The target was a type II toxin-antitoxin system RelE/ParE family toxin from an unclassified Aquirufa.

Target sequence: MTCYKIHSAPLVYAELNGSVLWYNRQAAQLGGHFLKQISNSIGLISQFPHVTYIRYSPQIRCCIISHFPYMIHYQVDEGKQAIYIIAILHMRRKGSER

Starting nanobody, numbered sequentially along the chain: QVQLVESGGGLVQAGGSLRLSCAASGRTLHLKVMGWFRQAPGKEREFVAAIDLSDGSTYYADSVKGRFTISRDNAKNTVYLQMNSLKPEDTAVYYCAANILKVVPTDSDTYAYWGQGTQVTVSS

In silico complex, binder last:
């Protein structure tokens, strides 16, 4: 099967550095486990880009990160066989509550 | 999934050389850093060397600087550790590690993937 090429904006990964360090302050190696789940999910969507449902507008899909409250937001370009990672975000930032 | 497989360990006399290899396979998309850690019996795992896969920058523990060289194969997702002037103190299980971010390349707690390890034994 074809693996789609992964592209991402620079800020997507820069913000994760803080999360990794925060998780490591909670427990040893937890930051590494967090990154492992992100990496596994990126690998999954590169092989099966449509395994997820479209969550926002017709083109934005979300992949839930196993064991962590984060989601990968991405778009698929079939013509280029490419995936564009838009954001990796904590789930609790979603939704206004007031 | 990413799988890391080390090879090249063995028994060598002090002053000798070994070359370790670490092959990354599976879903190896966007690996940014690969490195080596080692653990001697009864000791904590310690950093040995790392390489940034994007720009080739290298990092070494002081105890191995000048003796060990980390490098990568341009044709494969394979990283090498050339170990020269080996000492009995270098005896350990050597672990390959890989990451999708260069957070703290010297800190084992930041690495996402680990190999099973290969034994290096340096005799007196």
């Amino acid at each position: 099967m074809t693996c789609y090429k992964i592209h991402s904006a620079p800020l997507v990964y820069a913000e994760l550095n803080g999360s990794v360090l925060w998780y490591n302050r909670q427990a040893a190696q937890l930051g590494g486990h967090f990154l492992k789940q992100i990496s596994n999910s990126i690998g999954l969507i590169s092989q099966f880009p449509h395994v997820t449902y479209i969550r926002y507008s017709p083109q934005i899909r979300c992949c839930i990160i196993s064991h962590f409250p984060y989601m990968i937001h991405y778009q698929v370009d079939e013509g280029k066989q490419a995936i564009y990672i838009i954001a990796i975000l904590h789930m609790r930032r979603k939704g206004s509550e007031r | 999934q990413v799988q890391l497989v080390e090879s090249g360990g063995g028994l060598v006399q002090a002053g000798g050389s070994l070359r370790l290899s670490c092959a990354a396979s599976g879903r190896t998309l966007h690996l940014k850093v690969m490195g080596w850690f080692r653990q001697a019996p009864g000791k904590e795992r310690e950093f040995v060397a790392a390489i940034d896969l994007s720009d080739g920058s290298t990092y070494y523990a002081d105890s191995v600087k000048g003796r060990f060289t980390i490098s990568r194969d341009n044709a494969k997702n394979t990283v090498y550790l050339q170990m020269n002037s080996l000492k009995p103190e270098d005896t350990a299980v050597y672990y390959c590690a890989a990451n999708i971010l260069k957070v703290v390349p010297t800190d084992s707690d930041t690495y996402a993937y680990w190999g099973q390890g290969t034994q290096v034994t340096v005799s007196s």

All structures and binding changes here were predicted by computation, not observed in experiments.

Round 1 made four mutations in the binder's CDR3: N99->D, L101->Y, V103->A and A112->T. L101 had packed against target Y13, L16 and L35, V103 against N17, V20 and L21, and A112 against L35 and K36, while N99 only grazed L35. Predicted affinity decreased sharply, and no reliable pose emerged. Reshaping so much of the contact with a largely hydrophobic helical surface may have spoiled the fit, though no single mutation could be blamed.

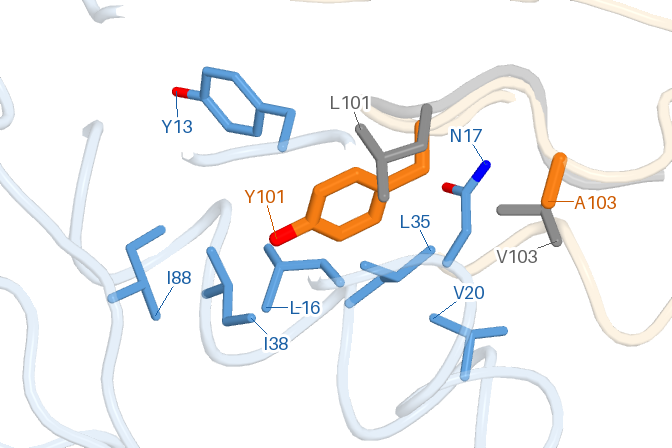
L101->Y and V103->A overlaid on the earlier pose near target Y13, L16, V20 and L35, with old side chains gray, new ones orange and target residues blue. In every panel, a dashed line is a polar contact in that particular model; some don't hold up in repeat predictions, and the text doesn't count them.

Round 2 tested Y113->S alone. This CDR3 tyrosine had rested on target K36 and S39 and hydrogen-bonded to S39 and N40. The mutation was predicted to impair binding severely, leaving the binder without a confident placement. Serine keeps a hydroxyl, but probably lacked both the reach for those bonds and the ring's packing surface.

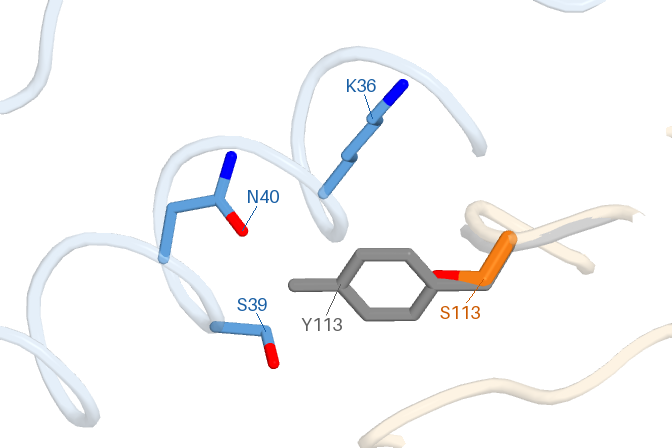
Y113->S overlaid on the earlier pose, with target K36, S39 and N40.

Round 3 combined R27->N and L29->E in CDR1 with Y111->R in CDR3. R27 had lain against target G43, Y111 had brushed G32, and the binder's L29 had no lasting contact. The predicted effect was strongly negative, with no dependable pose. The old contacts were too sparse to explain so large a loss.

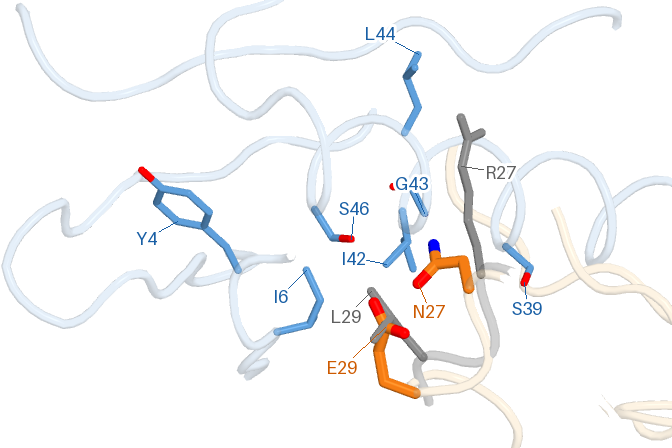
R27->N and L29->E overlaid on the earlier pose, near target I6, I42, G43 and L44.

In round 4, the binder received R27->Y, N99->E and L101->F. R27 had touched target G43, N99 had been at the edge of L35, and L101 had sat among Y13, L16 and L35. The modelled interface deteriorated badly, and its geometry became uncertain. A negative charge near a target leucine or the bulk of the new rings could have been responsible.

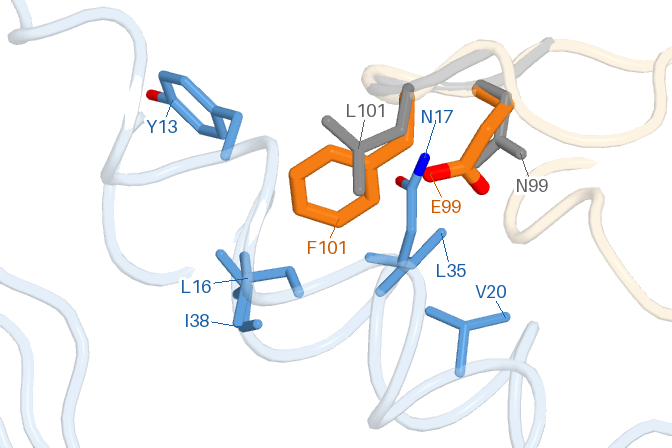
L101->F and N99->E overlaid on the earlier pose, with target Y13, L16, V20 and L35.

Round 5 introduced K32->L in CDR1 and S108->P, D109->N and T110->S in CDR3. The binder's K32 and S108 had no steady partners, and T110 had packed on target V20. D109 had lain against the target loop at A28 and Q29, hydrogen-bonding to the backbones of Q29 and G32 and, through its own backbone, to N24. Predicted affinity increased, and this variant became the best design so far.

N109 kept these contacts except the bond to target N24, which now bonded to S110. L32 and P108 had no regular contact. In the binder's CDR1, R27 gained packing on target L44, and H30 lost I6 but formed hydrogen bonds to the side chain and backbone of S39. A neutral amide may suit the target's backbone carbonyls better than a carboxylate, and proline may have stiffened CDR3, but neither was tested alone.

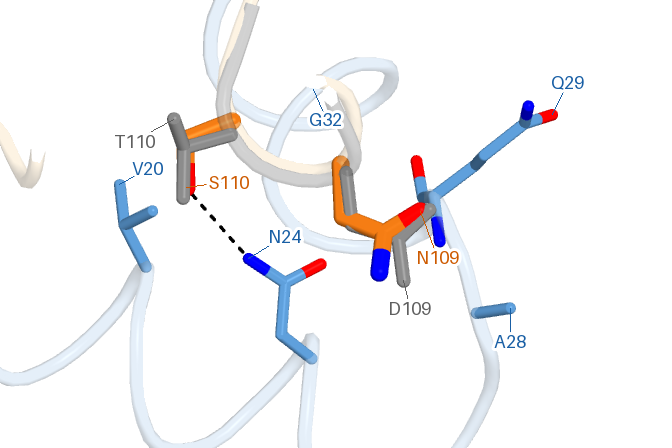
D109->N and T110->S, with target V20, N24, A28, Q29 and G32.

Round 6 tried L101->E, D107->E and Y113->P in CDR3. L101 had contacted target Y13, L16 and L35, D107 had skimmed N24, and Y113 had engaged K36, S39 and N40. Together they were predicted to destabilize the complex greatly, and no trustworthy pose was found. Burying a charge among hydrophobic residues and losing the tyrosine were both plausible causes.

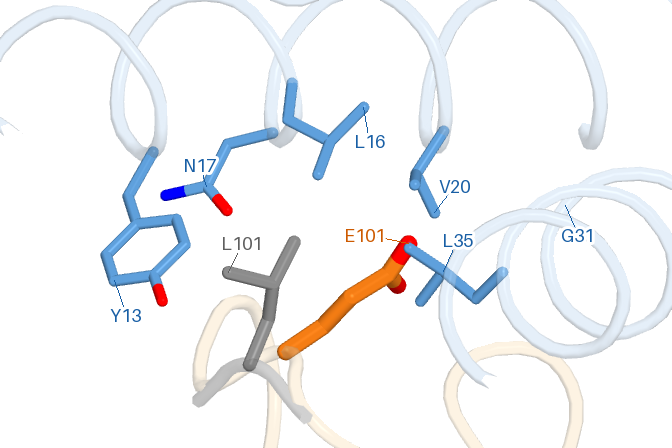
L101->E overlaid on the earlier pose, among target Y13, L16, V20 and L35.

The mutations in round 7 were H30->Y, V103->I, S110->E and Y113->F. The binder's H30 had packed on target S39 and I42 and bonded to S39, while V103 had touched N17 and L21. S110 had bonded to N24, and Y113 to S39 and N40. The predicted effect was heavily negative, with the binder's position unresolved. Phenylalanine lacks tyrosine's hydroxyl and the replacements at 30 and 110 were larger, so several hydrogen bonds may have failed together.

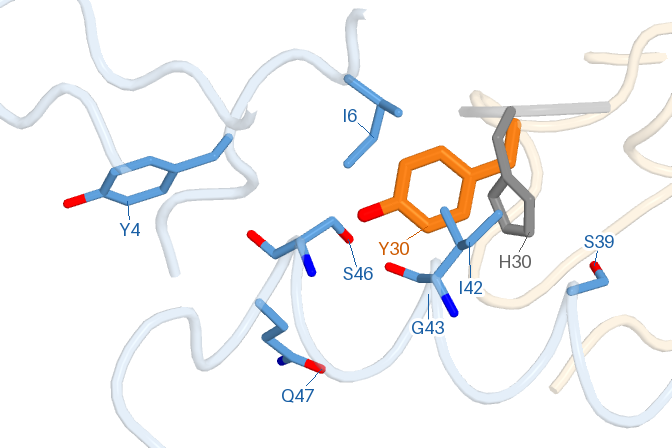
H30->Y overlaid on the earlier pose, near target I6, S39, I42 and G43.

Round 8 changed only V103->Q, where the binder's valine had packed against target N17 and L21. Predicted affinity fell steeply, and the model settled on no convincing pose. In this version of CDR3, a longer polar side chain may have been a poor substitute for valine beside the target leucine.

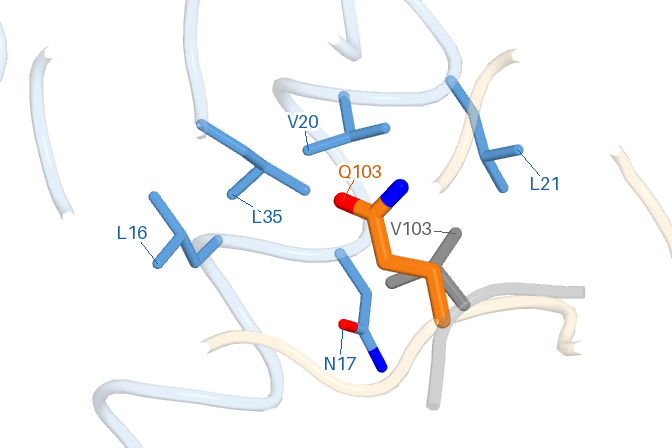
V103->Q overlaid on the earlier pose, with target N17, V20 and L21.

Round 9 brought D107->Q, N109->L and Y113->S into CDR3. D107 had been marginal to target N24, N109 had gripped the stretch around A28, Q29 and G32, and Y113 had met K36, S39 and N40. The modelled interface deteriorated drastically, leaving no reliable contacts to read. Y113->S had already been damaging alone, and a leucine side chain at 109 could offer no hydrogen bond to the target backbone.

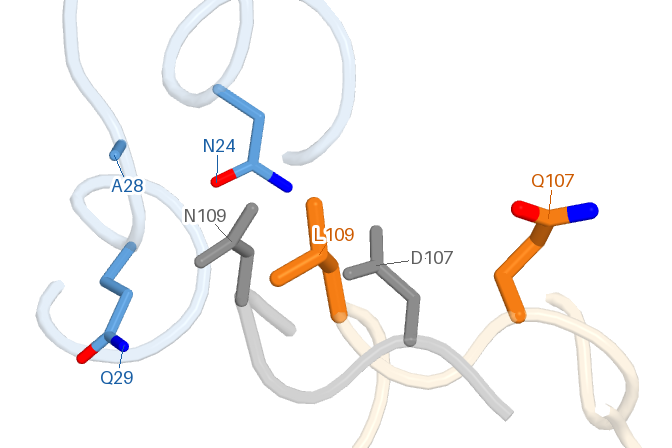
N109->L and D107->Q, with target N24, A28 and Q29.

Round 10 made the single mutation V104->A, at a CDR3 position with no persistent target contact. It was predicted to improve binding and was carried forward. The alanine had no steady contact either, but the binder's L101 gained packing on target N17. The benefit therefore seemed indirect, perhaps because a smaller side chain let the loop settle against the helix.

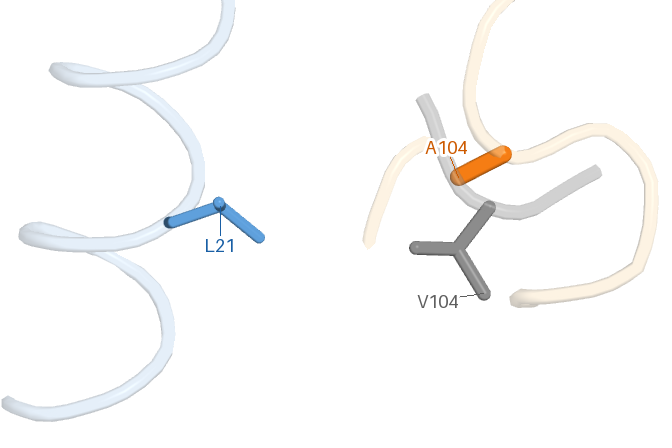
V104->A, with target L21.

Round 11 joined L29->S in CDR1 to V103->Q and P105->V in CDR3. The binder's L29 had grazed target C3, V103 was by then packing only on N17, and P105 had no regular partner. The modelled interface improved, and all three mutations entered the best design so far.

Q103 still packed on target N17, S29 and V105 made no steady contacts, and the binder's L32 now reached Y13. The glutamine that had been so costly in round 8 was thus tolerated here. Position 103 no longer packed on target L21, and the changes at 104 and 105 may have given the loop room for a polar residue. Which mutation supplied the gain remained unknown.

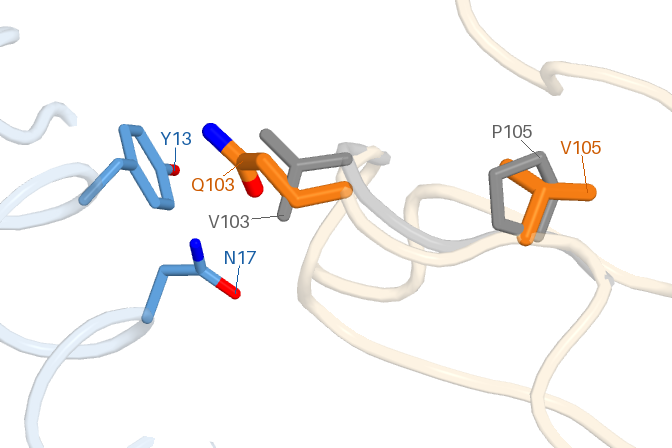
V103->Q and P105->V, with target Y13 and N17.

Round 12 applied R27->N, L101->E and Y111->H to the binder. R27 had packed on target G43 and L44 and hydrogen-bonded to Q47, L101 had nestled among Y13, L16, N17 and L35, and Y111 had brushed G32. The set was predicted to impair binding greatly and gave no credible pose. As in round 6, glutamate in the hydrophobic site was a likely contributor, and asparagine lacked arginine's reach.

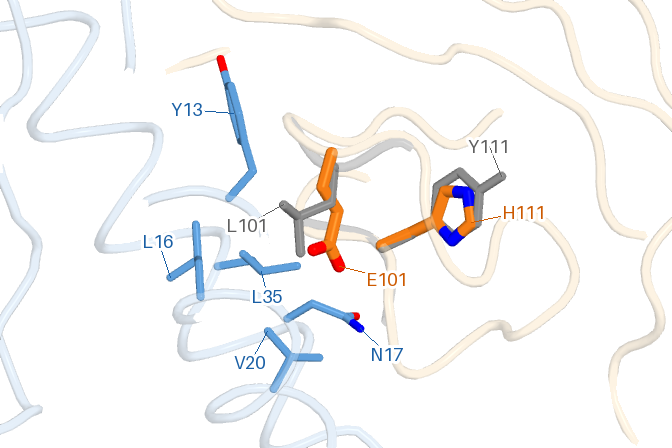
L101->E and Y111->H overlaid on the earlier pose, with target Y13, L16, N17 and L35.

Round 13 tested R27->N, I100->V, L101->F and Y113->F. The binder's R27 had contacted target G43, L44 and Q47, and I100 had packed on L35, I38 and S39. L101 had occupied the site at Y13, L16, N17 and L35, while Y113 had bonded to S39 and N40. Predicted affinity decreased by a wide margin, although a pose was retained.

N27 traded the arginine's contacts for a hydrogen bond to target S46, V100 lost I38, and H30 lost I6. F113 still packed on K36 and S39 but made no hydrogen bonds. F101 kept the leucine's partners and added V20, so a ring could fit there in this variant. The losses elsewhere probably outweighed that extra packing.

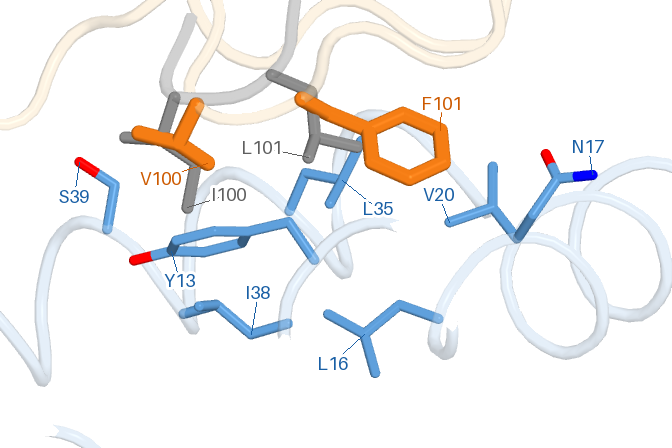
L101->F and I100->V, with target Y13, L16, V20, L35 and I38.

For round 14, H30->Y and L31->G in CDR1 were paired with Y111->G and Y113->L in CDR3. H30 had packed on target I6, S39 and I42 and bonded to S39, and Y113 had bonded to S39 and N40. L31 and Y111 had only skimmed target S39 and G32, respectively. The predicted effect was severely negative, with no well-defined pose. Both hydrogen-bond partners of target S39 had been replaced, and the glycines may have loosened the loops.

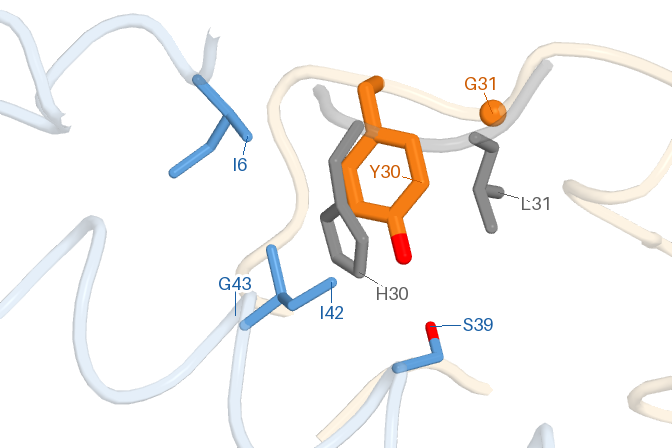
H30->Y and L31->G overlaid on the earlier pose, with target I6, S39, I42 and G43.

Round 15 comprised L31->V, D107->P, N109->D and Y111->R. The binder's L31, D107 and Y111 had lightly touched target S39, N24 and G32, respectively, while N109 had engaged N24, A28, Q29 and G32. The combination was predicted to destabilize the complex substantially, and the pose was uncertain. Aspartate at 109 had been compatible with the starting pose, so the other mutations may have distorted the loops. The contacts did not settle the question.

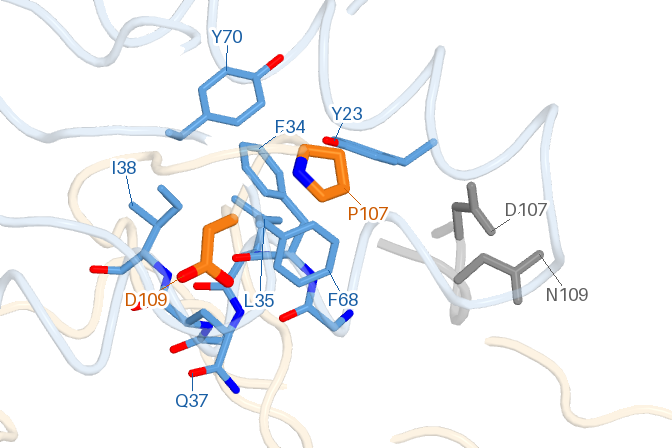
N109->D and D107->P overlaid on the earlier pose, with target Y23, H33, F34, L35 and K36.

Round 16 put N99->D, L101->N and S110->N into CDR3. N99 had bordered target L35, L101 had packed on Y13, L16, N17 and L35, and S110 had bonded to N24. The modelled interface deteriorated sharply, and the binder could not be placed with confidence. More polar groups beside target L35 probably cost hydrophobic packing, and a larger residue at 110 may have disturbed the bond to N24.

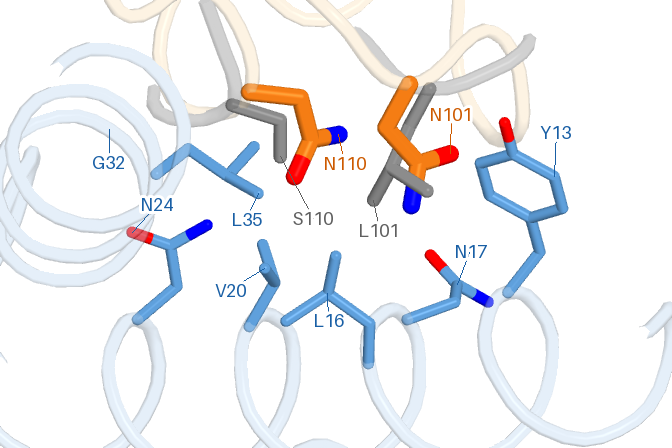
L101->N and S110->N overlaid on the earlier pose, with target Y13, L16, N24 and L35.

The best design overall came from round 11 and carried L29->S, K32->L, V103->Q, V104->A, P105->V, S108->P, D109->N and T110->S. It had a confidently modelled interface and was predicted to bind far better than the starting nanobody.

Final sequence: QVQLVESGGGLVQAGGSLRLSCAASGRTSHLLVMGWFRQAPGKEREFVAAIDLSDGSTYYADSVKGRFTISRDNAKNTVYLQMNSLKPEDTAVYYCAANILKQAVTDPNSYAYWGQGTQVTVSS

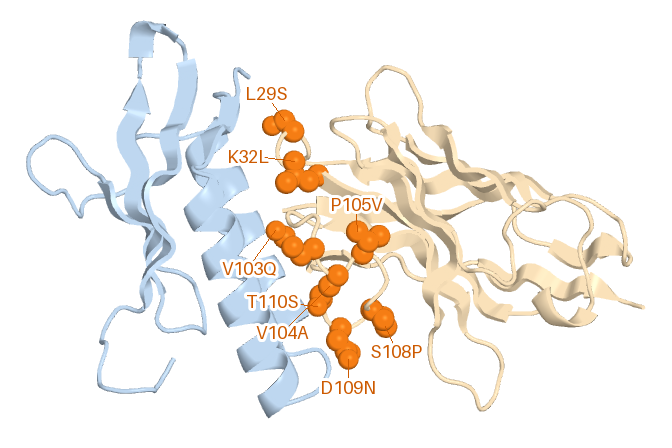
The whole final complex, with the target pale blue, the binder pale orange and side chains that differ from the start as orange spheres.

For this target, the predictions favored hydrophobic binder residues over the helical surface around Y13, L16, L35 and I38, supplied by I100 and L101 and flanked by L32 and A112. Around this core they favored hydrogen-bonding side chains: Y113 for target S39 and N40, H30 for S39, the long R27 for Q47, N109 for the backbone near Q29, and a small S110 for N24. Y113 had the most direct support, since its replacement by serine was tested alone.

The predicted gains all involved positions with little direct contact, most clearly the small alanine at 104, while glutamine at 103 was acceptable only once other loop residues had changed. The predictions argued against replacing Y113, putting polar or charged residues at 101 and putting acidic residues at 99, although the last two were only tried alongside other mutations.